User: A tryptophan stands out in a loop near the end of my target, a CENP-V/GFA domain-containing protein from Gammaproteobacteria. What would suit the surface around it?

Target: MKFPITGGCLCGAVRYEIGAKPVRMVNCHCRTCQKSSGSPYMALLFVPASALKVDGNYREFPTVAASGNTVYRAFCPQCGTPLFGRNSAFTQLRPVAAMSLDDPDLYRPELDMWVADAPSWDLMNPGLPKYPGNFWQTAD

Starting 83-residue minibinder: SKEEKVVKIFIKNYYKMRSMPLEEQLPTVKKLVKELKKEVGVDFDESQLMIAFLILLSEDEDDEEKVEKMIRKKVKELMKKLQ

A model of the two together, with the target as the first chain:
Amino acid sequence: MKFPITGGCLCGAVRYEIGAKPVRMVNCHCRTCQKSSGSPYMALLFVPASALKVDGNYREFPTVAASGNTVYRAFCPQCGTPLFGRNSAFTQLRPVAAMSLDDPDLYRPELDMWVADAPSWDLMNPGLPKYPGNFWQTAD
Amino acid sequence: SKEEKVVKIFIKNYYKMRSMPLEEQLPTVKKLVKELKKEVGVDFDESQLMIAFLILLSEDEDDEEKVEKMIRKKVKELMKKLQ
């Protein structure tokens, strides 16, 4: 994998670089990801926060999770492209919208999470593990 | 010390989990939370410990000295959160 990994918004006003290997690549089908992307799921790269360098002015939209933590979703205010986020509970990791990458073929999804929220027509790769909610909070 | 005990347990589980697929790693971390509570008396948050091991495993480091160094750093960070 060639570093830095690069990406940005549709209009070019916001650009970013990722200087480290992604920790996980996951399809998130939750309702918030559906609404923020306008798509059945969001393709997410989880990267170390220290590896993400951003150029340009982005805006954030906060959502308070049931846990009381705030999830911030960043987007380009000029073109609306979803870019990346941050969670007040897990400041060491940042999700990055994989479809804002300059090379979308770098994305290799490892699992589907929040499949409990998926609409009936959301067809998924049957070869990937499925998690009803967050993959790190799975109950036995 | 508690910290040294935690480091030793983390190193053991780092090497154990490197050979596992994700589906086995997640339950292993869940068991590890219980082990640390029982054996050392530290009560780490399960989600925080899961994130910590996801980060550690992504480094995919083979050098024993580098593994120990990165794990000691992570353990110190996690134990500060318990205070």
């Amino acid at each position: 994998m060639k570093f830095p990994i690069t990406g940005g918004c549709l209009c070019g006003a916001v650009r970013y670089e990722i200087g480290a290997k992604p920790v996980r690549m996951v399809n998130c089908h939750c309702r918030t990801c559906q609404k923020s992307s306008g798509s059945p799921y969001m393709a997410l790269l989880f990267v170390p926060a220290s590896a993400l360098k951003v150029d340009g002015n982005y805006r954030e939209f906060p959502t308070v999770a049931a846990s009381g933590n705030t999830v911030y979703r960043a987007f380009c205010p000029q073109c609306g492209t979803p870019l990346f986020g941050r969670n007040s509970a897990f400041t060491q990791l940042r999700p990055v919208a994989a479809m804002s990458l300059d090379d979308p073929d770098l994305y290799r999804p490892e699992l589907d999470m929040w499949v409990a929220d998926a609409p009936s027509w959301d067809l998924m790769n049957p070869g990937l593990p499925k998690y009803p909610g967050n993959f790190w909070q799975t109950a036995d | 010390s508690k910290e040294e005990k935690v480091v030793k347990i983390f190193i053991k589980n780092y090497y154990k989990m490197r050979s596992m697929p994700l589906e086995e790693q997640l339950p292993t971390v869940k068991k590890l939370v219980k082990e640390l509570k029982k054996e050392v008396g530290v009560d780490f948050d399960e989600s925080q410990l899961m994130i910590a091991f996801l980060i550690l495993l992504s480094e995919d480091e083979d050098d024993e000295e580098k593994v120990e160094k990165m794990i000691r750093k992570k353990v110190k960070e996690l134990m500060k959160k318990l205070q």

Advisor: Every structure and outcome here comes from a model's prediction, with nothing measured experimentally. Each candidate is compared with the parent sequence, the best so far. Mutations are always in the binder, and the residues they contact are the target's.

User: The start has no reliable pose, so no contacts to go by. What about I51V in helix 3, D60E in a loop and E77Y in helix 4?

Advisor: This candidate is expected to be a stronger binder and becomes the parent sequence. V51 nestles against the target's F90, L93 and W136, E60 forms a salt bridge with K21, and Y77 rests on Q92. Hydrophobic burial and charge pairing could both contribute.

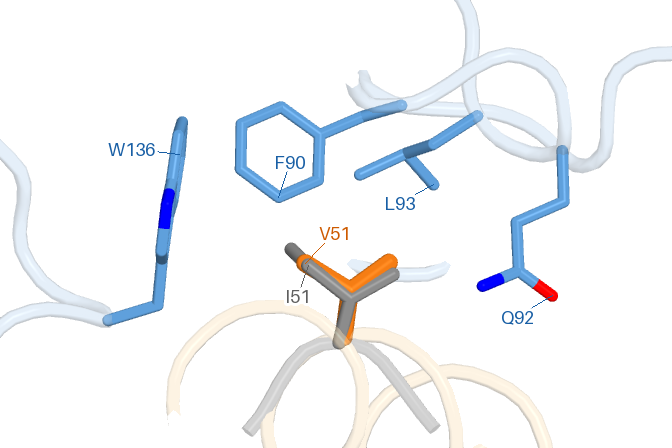
I51V beside the target's F90, L93 and W136, with the old side chain gray, the new one orange and target residues blue. These views use one predicted model apiece and draw its polar contacts as dashes; the text goes by what most predictions agree on, which may be fewer bonds.

User: L26, in helix 2, leans on Y131, and I55, in helix 3, on Q92 and L93. What do L26Y and I55V do?

Advisor: The pair is less likely to bind, by the model, and is dropped. No dependable pose remains. Tyrosine may fit poorly, or valine may leave a gap.

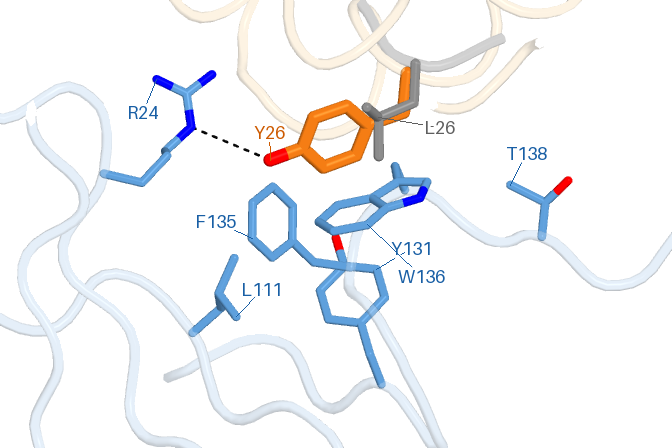
L26Y with the target's Y131, F135 and W136.

User: And K30L with Y77S? K30, in helix 2, grazes T138, while Y77 lies on Q92.

Advisor: A weaker binder is expected, so the parent sequence stays. The placement becomes uncertain, and either mutation could be responsible.

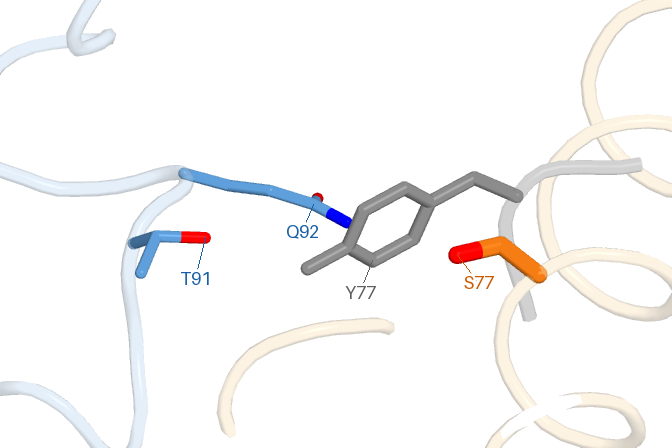
Y77S with the target's T91 and Q92.

User: What if L26, on Y131, and I55, on Q92 and L93, change through L26K and I55L?

Advisor: The model rates this more likely to bind, and both carry forward. K26 hydrogen-bonds to the backbone of F135 and Q137, and L55 packs against P48 and Q92. The binder's S47 gains contact with Q137, while its Q25 loses a hydrogen bond to R24. Lysine's long reach and amine plausibly suit the loop's carbonyls, though leucine may share the credit.

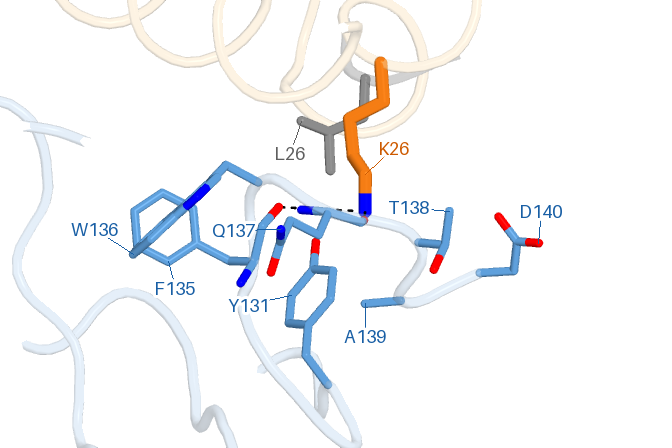
L26K with the target's Y131, F135, W136 and Q137.

User: How about L55A with M79L? L55 covers P48 and Q92; M79, in helix 4, touches nothing consistently.

Advisor: Expect a much weaker binder, with no trustworthy pose. Both are discarded. Alanine probably leaves leucine's space empty, although M79L could disturb the fold.

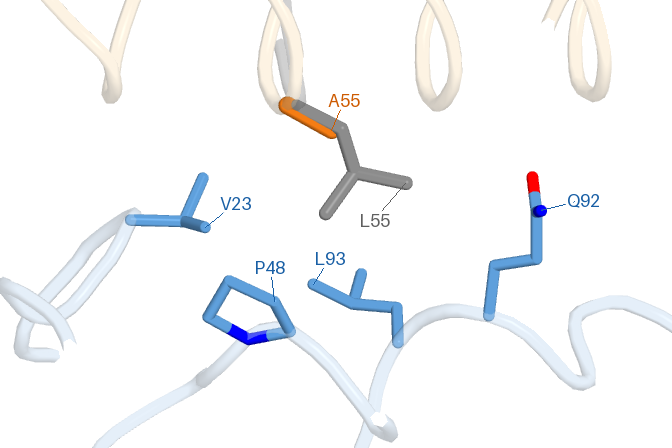
L55A, overlaid on the earlier pose, with the target's P48, Q92 and L93.

User: S47, in helix 3, touches F90 and hydrogen-bonds to Q137. Y77 touches Q92 and now hydrogen-bonds to T91. What about S47K and Y77N?

Advisor: Binding is far less likely, by the model, so neither stays. The pose is unresolved. Lysine might crowd position 47, but its effect isn't isolated.

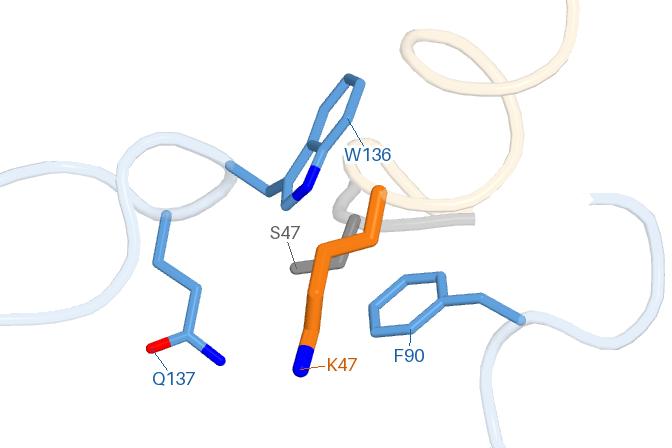
S47K with the target's F90, W136 and Q137.

User: Take Q25N, S58L and Y77F. Q25, in helix 2, brushes R24; S58, in helix 3, meets V23; Y77 contacts T91 and Q92.

Advisor: The trio is expected to be a far weaker binder and is set aside. It has no settled position. Leucine could be too bulky beside V23, among other possibilities.

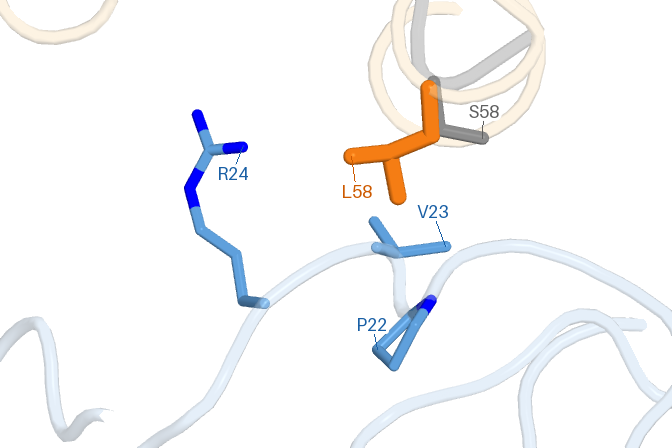
S58L, overlaid on the earlier pose, with the target's P22, V23 and R24.

User: What does S47D do alone, given serine's contacts with F90 and Q137?

Advisor: It is expected to make a stronger binder and joins the parent sequence. D47 still packs against both, without the hydrogen bond to Q137, and the binder's L22 gains contact with Y131. A small shift in seating may help, but the contacts don't clearly explain the gain.

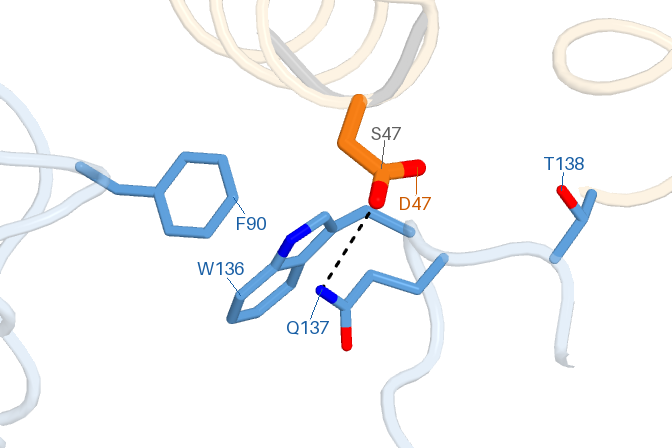
S47D with the target's F90, Q137 and T138.

User: Q25 now hydrogen-bonds to R24, and V51 sits against F90, L93 and W136. How do Q25G and V51W fare?

Advisor: By the model, this candidate is much less likely to bind, and it is dropped. It docks nowhere convincingly. Tryptophan probably overfills valine's space, and glycine may also loosen helix 2.

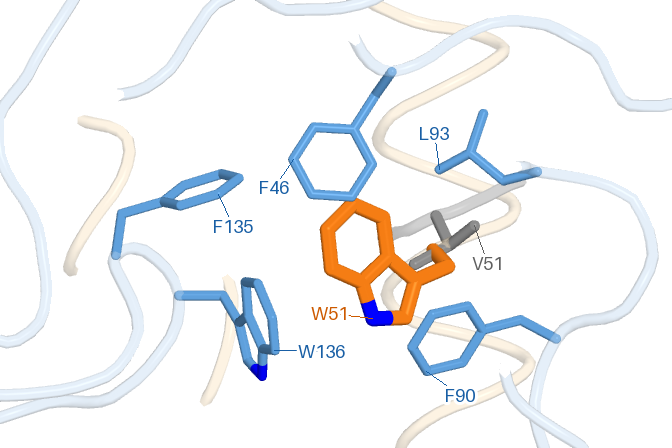
V51W with the target's F90, L93 and W136.

User: E46, in helix 3, only skims T138. What about E46L?

Advisor: A far weaker binder is expected, so glutamate stays. L46 makes no lasting contact, and the binder's L22 leaves Y131. This edge may need a polar group, though so faint a contact hardly explains the loss.

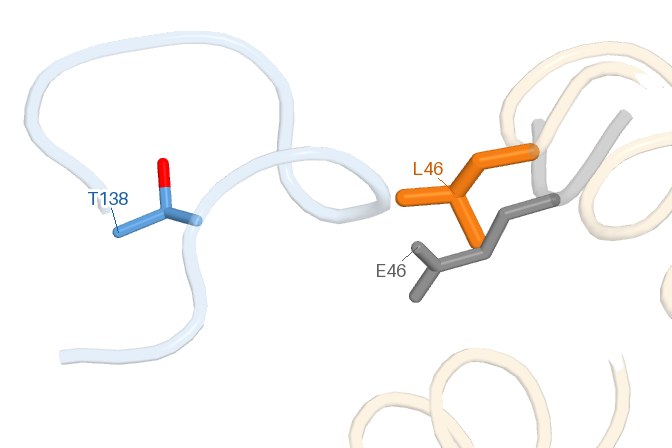
E46L with the target's T138.

User: And Y77L alone, replacing the tyrosine that contacts T91 and Q92?

Advisor: Predicted binding is about the same, and the parent sequence keeps tyrosine. L77 has no stable contact, while the binder's K26 picks up T138. Tyrosine's contacts therefore seem dispensable here.

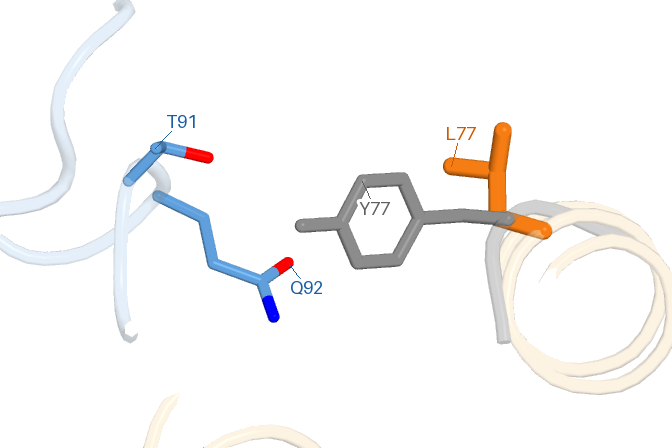
Y77L with the target's T91 and Q92.

User: What about Q25K with Y77F, where Q25 bonds to R24 and Y77 contacts T91 and Q92?

Advisor: The pair is far less likely to bind, by the model, and is not kept. No reliable pose emerges. Since leucine is tolerated at 77, I suspect repulsion between K25 and the target's R24, but neither mutation is isolated.

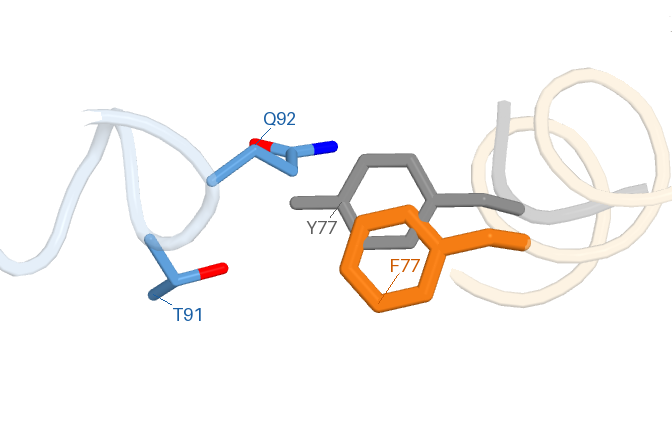
Y77F with the target's T91 and Q92.

User: K26 bonds to the backbone of F135 and Q137. Q48, in helix 3, bonds to A89's backbone and touches F90. What follows from K26E and Q48A?

Advisor: They are expected to give a much weaker binder, and both are rejected. The pose is uncertain. Glutamate cannot donate hydrogen bonds to carbonyls, and alanine offers F90 little surface, so either could matter.

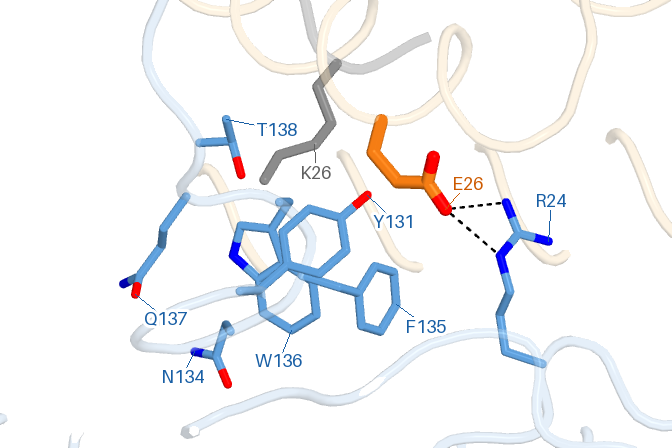
K26E with the target's F135, W136 and Q137.

User: Consider D47N, Q48V and E60I. D47 touches F90 and Q137, Q48 contacts A89 and F90, and E60 pairs with K21.

Advisor: The model finds binding much less likely, leaving the parent sequence unchanged. Placement is again unreliable. Isoleucine cannot form the salt bridge, which is one possible cause.

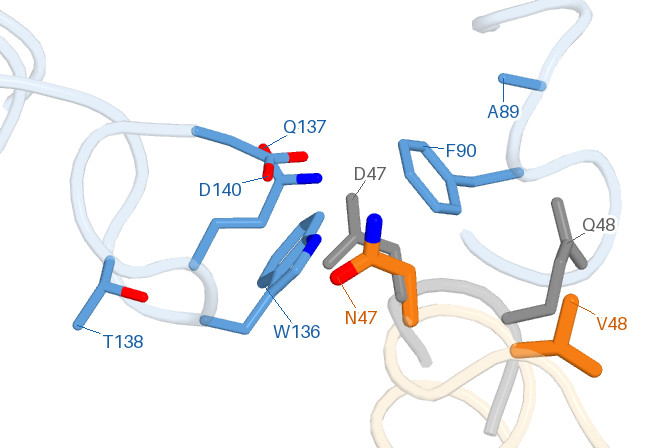
D47N and Q48V with the target's A89, F90 and Q137.

User: In helix 2, L22 lies on Y131 and F135, and K30 on T138. What about L22E and K30L?

Advisor: This is expected to be a weaker binder and goes no further. E22 forms a salt bridge with R24 but approaches the negative E110. L30 still touches T138, and the binder's K26 trades its bond to F135 for packing on T138. The salt bridge may not repay the repulsion and lost aromatic packing.

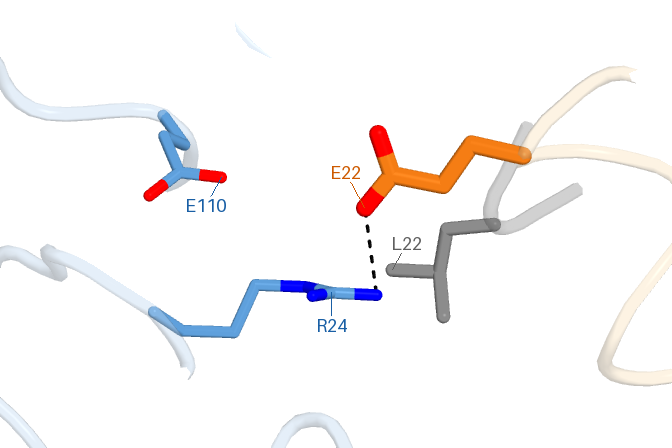
L22E with the target's R24 and E110, the old binder overlaid on the new pose.

User: And Q48I with Y77W? Q48 bonds to A89 and touches F90; Y77 bonds to T91 and touches Q92.

Advisor: The candidate is more likely to bind, by the model, and becomes the parent sequence. Both hydrogen bonds go, but I48 packs on F90, W77 on Q92, and the binder's K26 adds packing on Q137. Better nonpolar contact may outweigh those bonds; the credit can't be divided.

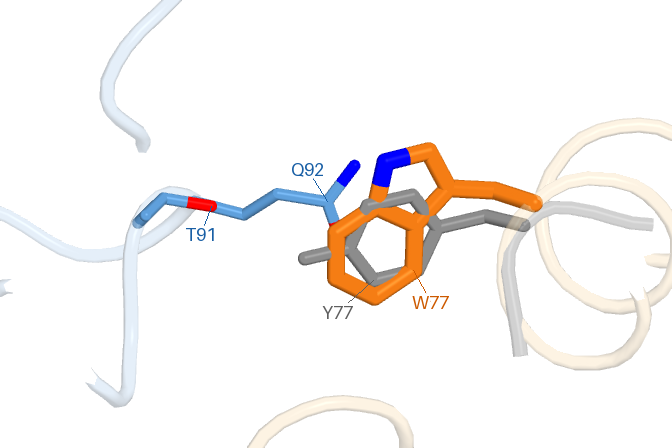
Y77W with the target's T91 and Q92.

User: I48 touches F90, W77 touches Q92, and K74, in helix 4, hydrogen-bonds to Q92. What do I48Q, K74Q and W77Y do?

Advisor: A weaker binder is expected, so none is kept. Q48 regains its bond to A89, and Q74 and Y77 keep contact with Q92. However, the binder's K26 stops packing on W136 and Q137, and its K30 leaves T138, suggesting that helix 2 sits less snugly.

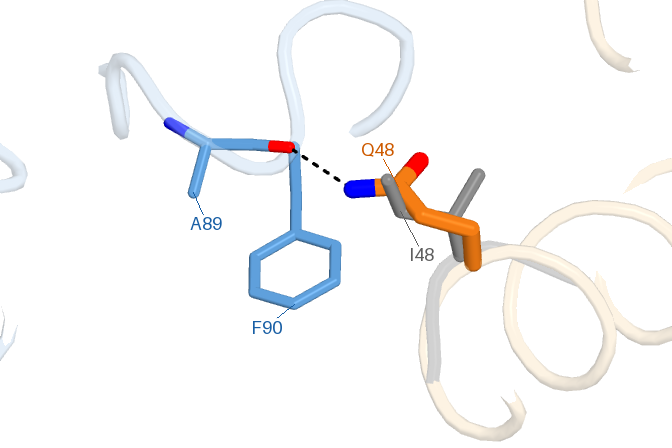
I48Q with the target's A89 and F90.

User: What about E23D with W77Y? E23, in helix 2, has no regular partner, and W77 rests on Q92.

Advisor: By the model, binding is far less likely, and both are dropped. D23 hydrogen-bonds to Y131 and Y77 touches Q92, yet the same K26 and K30 packing disappears. That repeated loss hints that tryptophan helps seat the binder, although W77Y never appears alone.

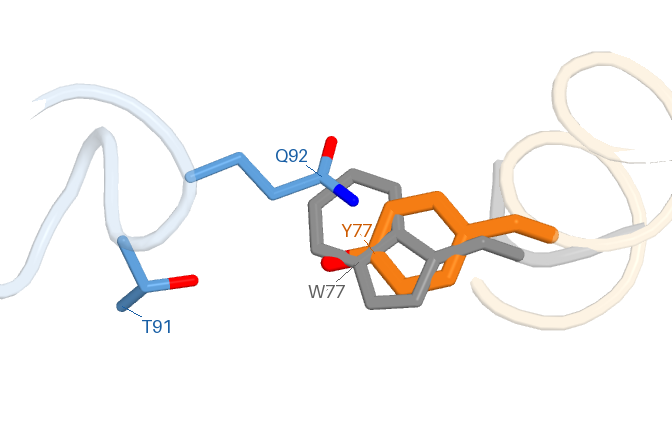
W77Y with the target's T91 and Q92.

User: Which design is best overall?

Advisor: The one carrying L26K, S47D, Q48I, I51V, I55L, D60E and E77W. It has a confidently modelled interface and is expected to be a far stronger binder than the start.

Final sequence: SKEEKVVKIFIKNYYKMRSMPLEEQKPTVKKLVKELKKEVGVDFDEDILMVAFLLLLSEEEDDEEKVEKMIRKKVKWLMKKLQ

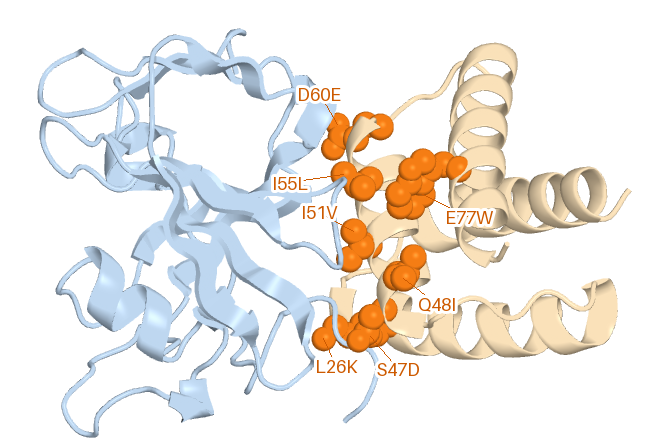
The final complex, with the target pale blue, the binder pale orange and side chains that differ from the start as orange spheres.

User: So what does this target want?

Advisor: The predictions favor a nonpolar face on helix 3. A compact V51 meets the target's F90, L93 and W136, supported by I48 on F90, M50 and L54 on W136, and L55 on P48 and Q92. Alongside, the binder's L22 covers Y131 and F135, and its W77 covers Q92.

Around that core, they favor specific polar partners: lysine at 26 for the backbone of F135 and Q137, acidic residues at 46 and 47 that hydrogen-bond to T138 in the final model, glutamate at 60 for K21, and a hydrogen-bonding side chain at 74 for Q92.

The clearest thing to avoid is leucine at 46. On evidence from combined mutations, the predictions also discourage bulk at 51 or 58, shrinking 55, negative charge at 22 or 26, and replacing glutamine at 25.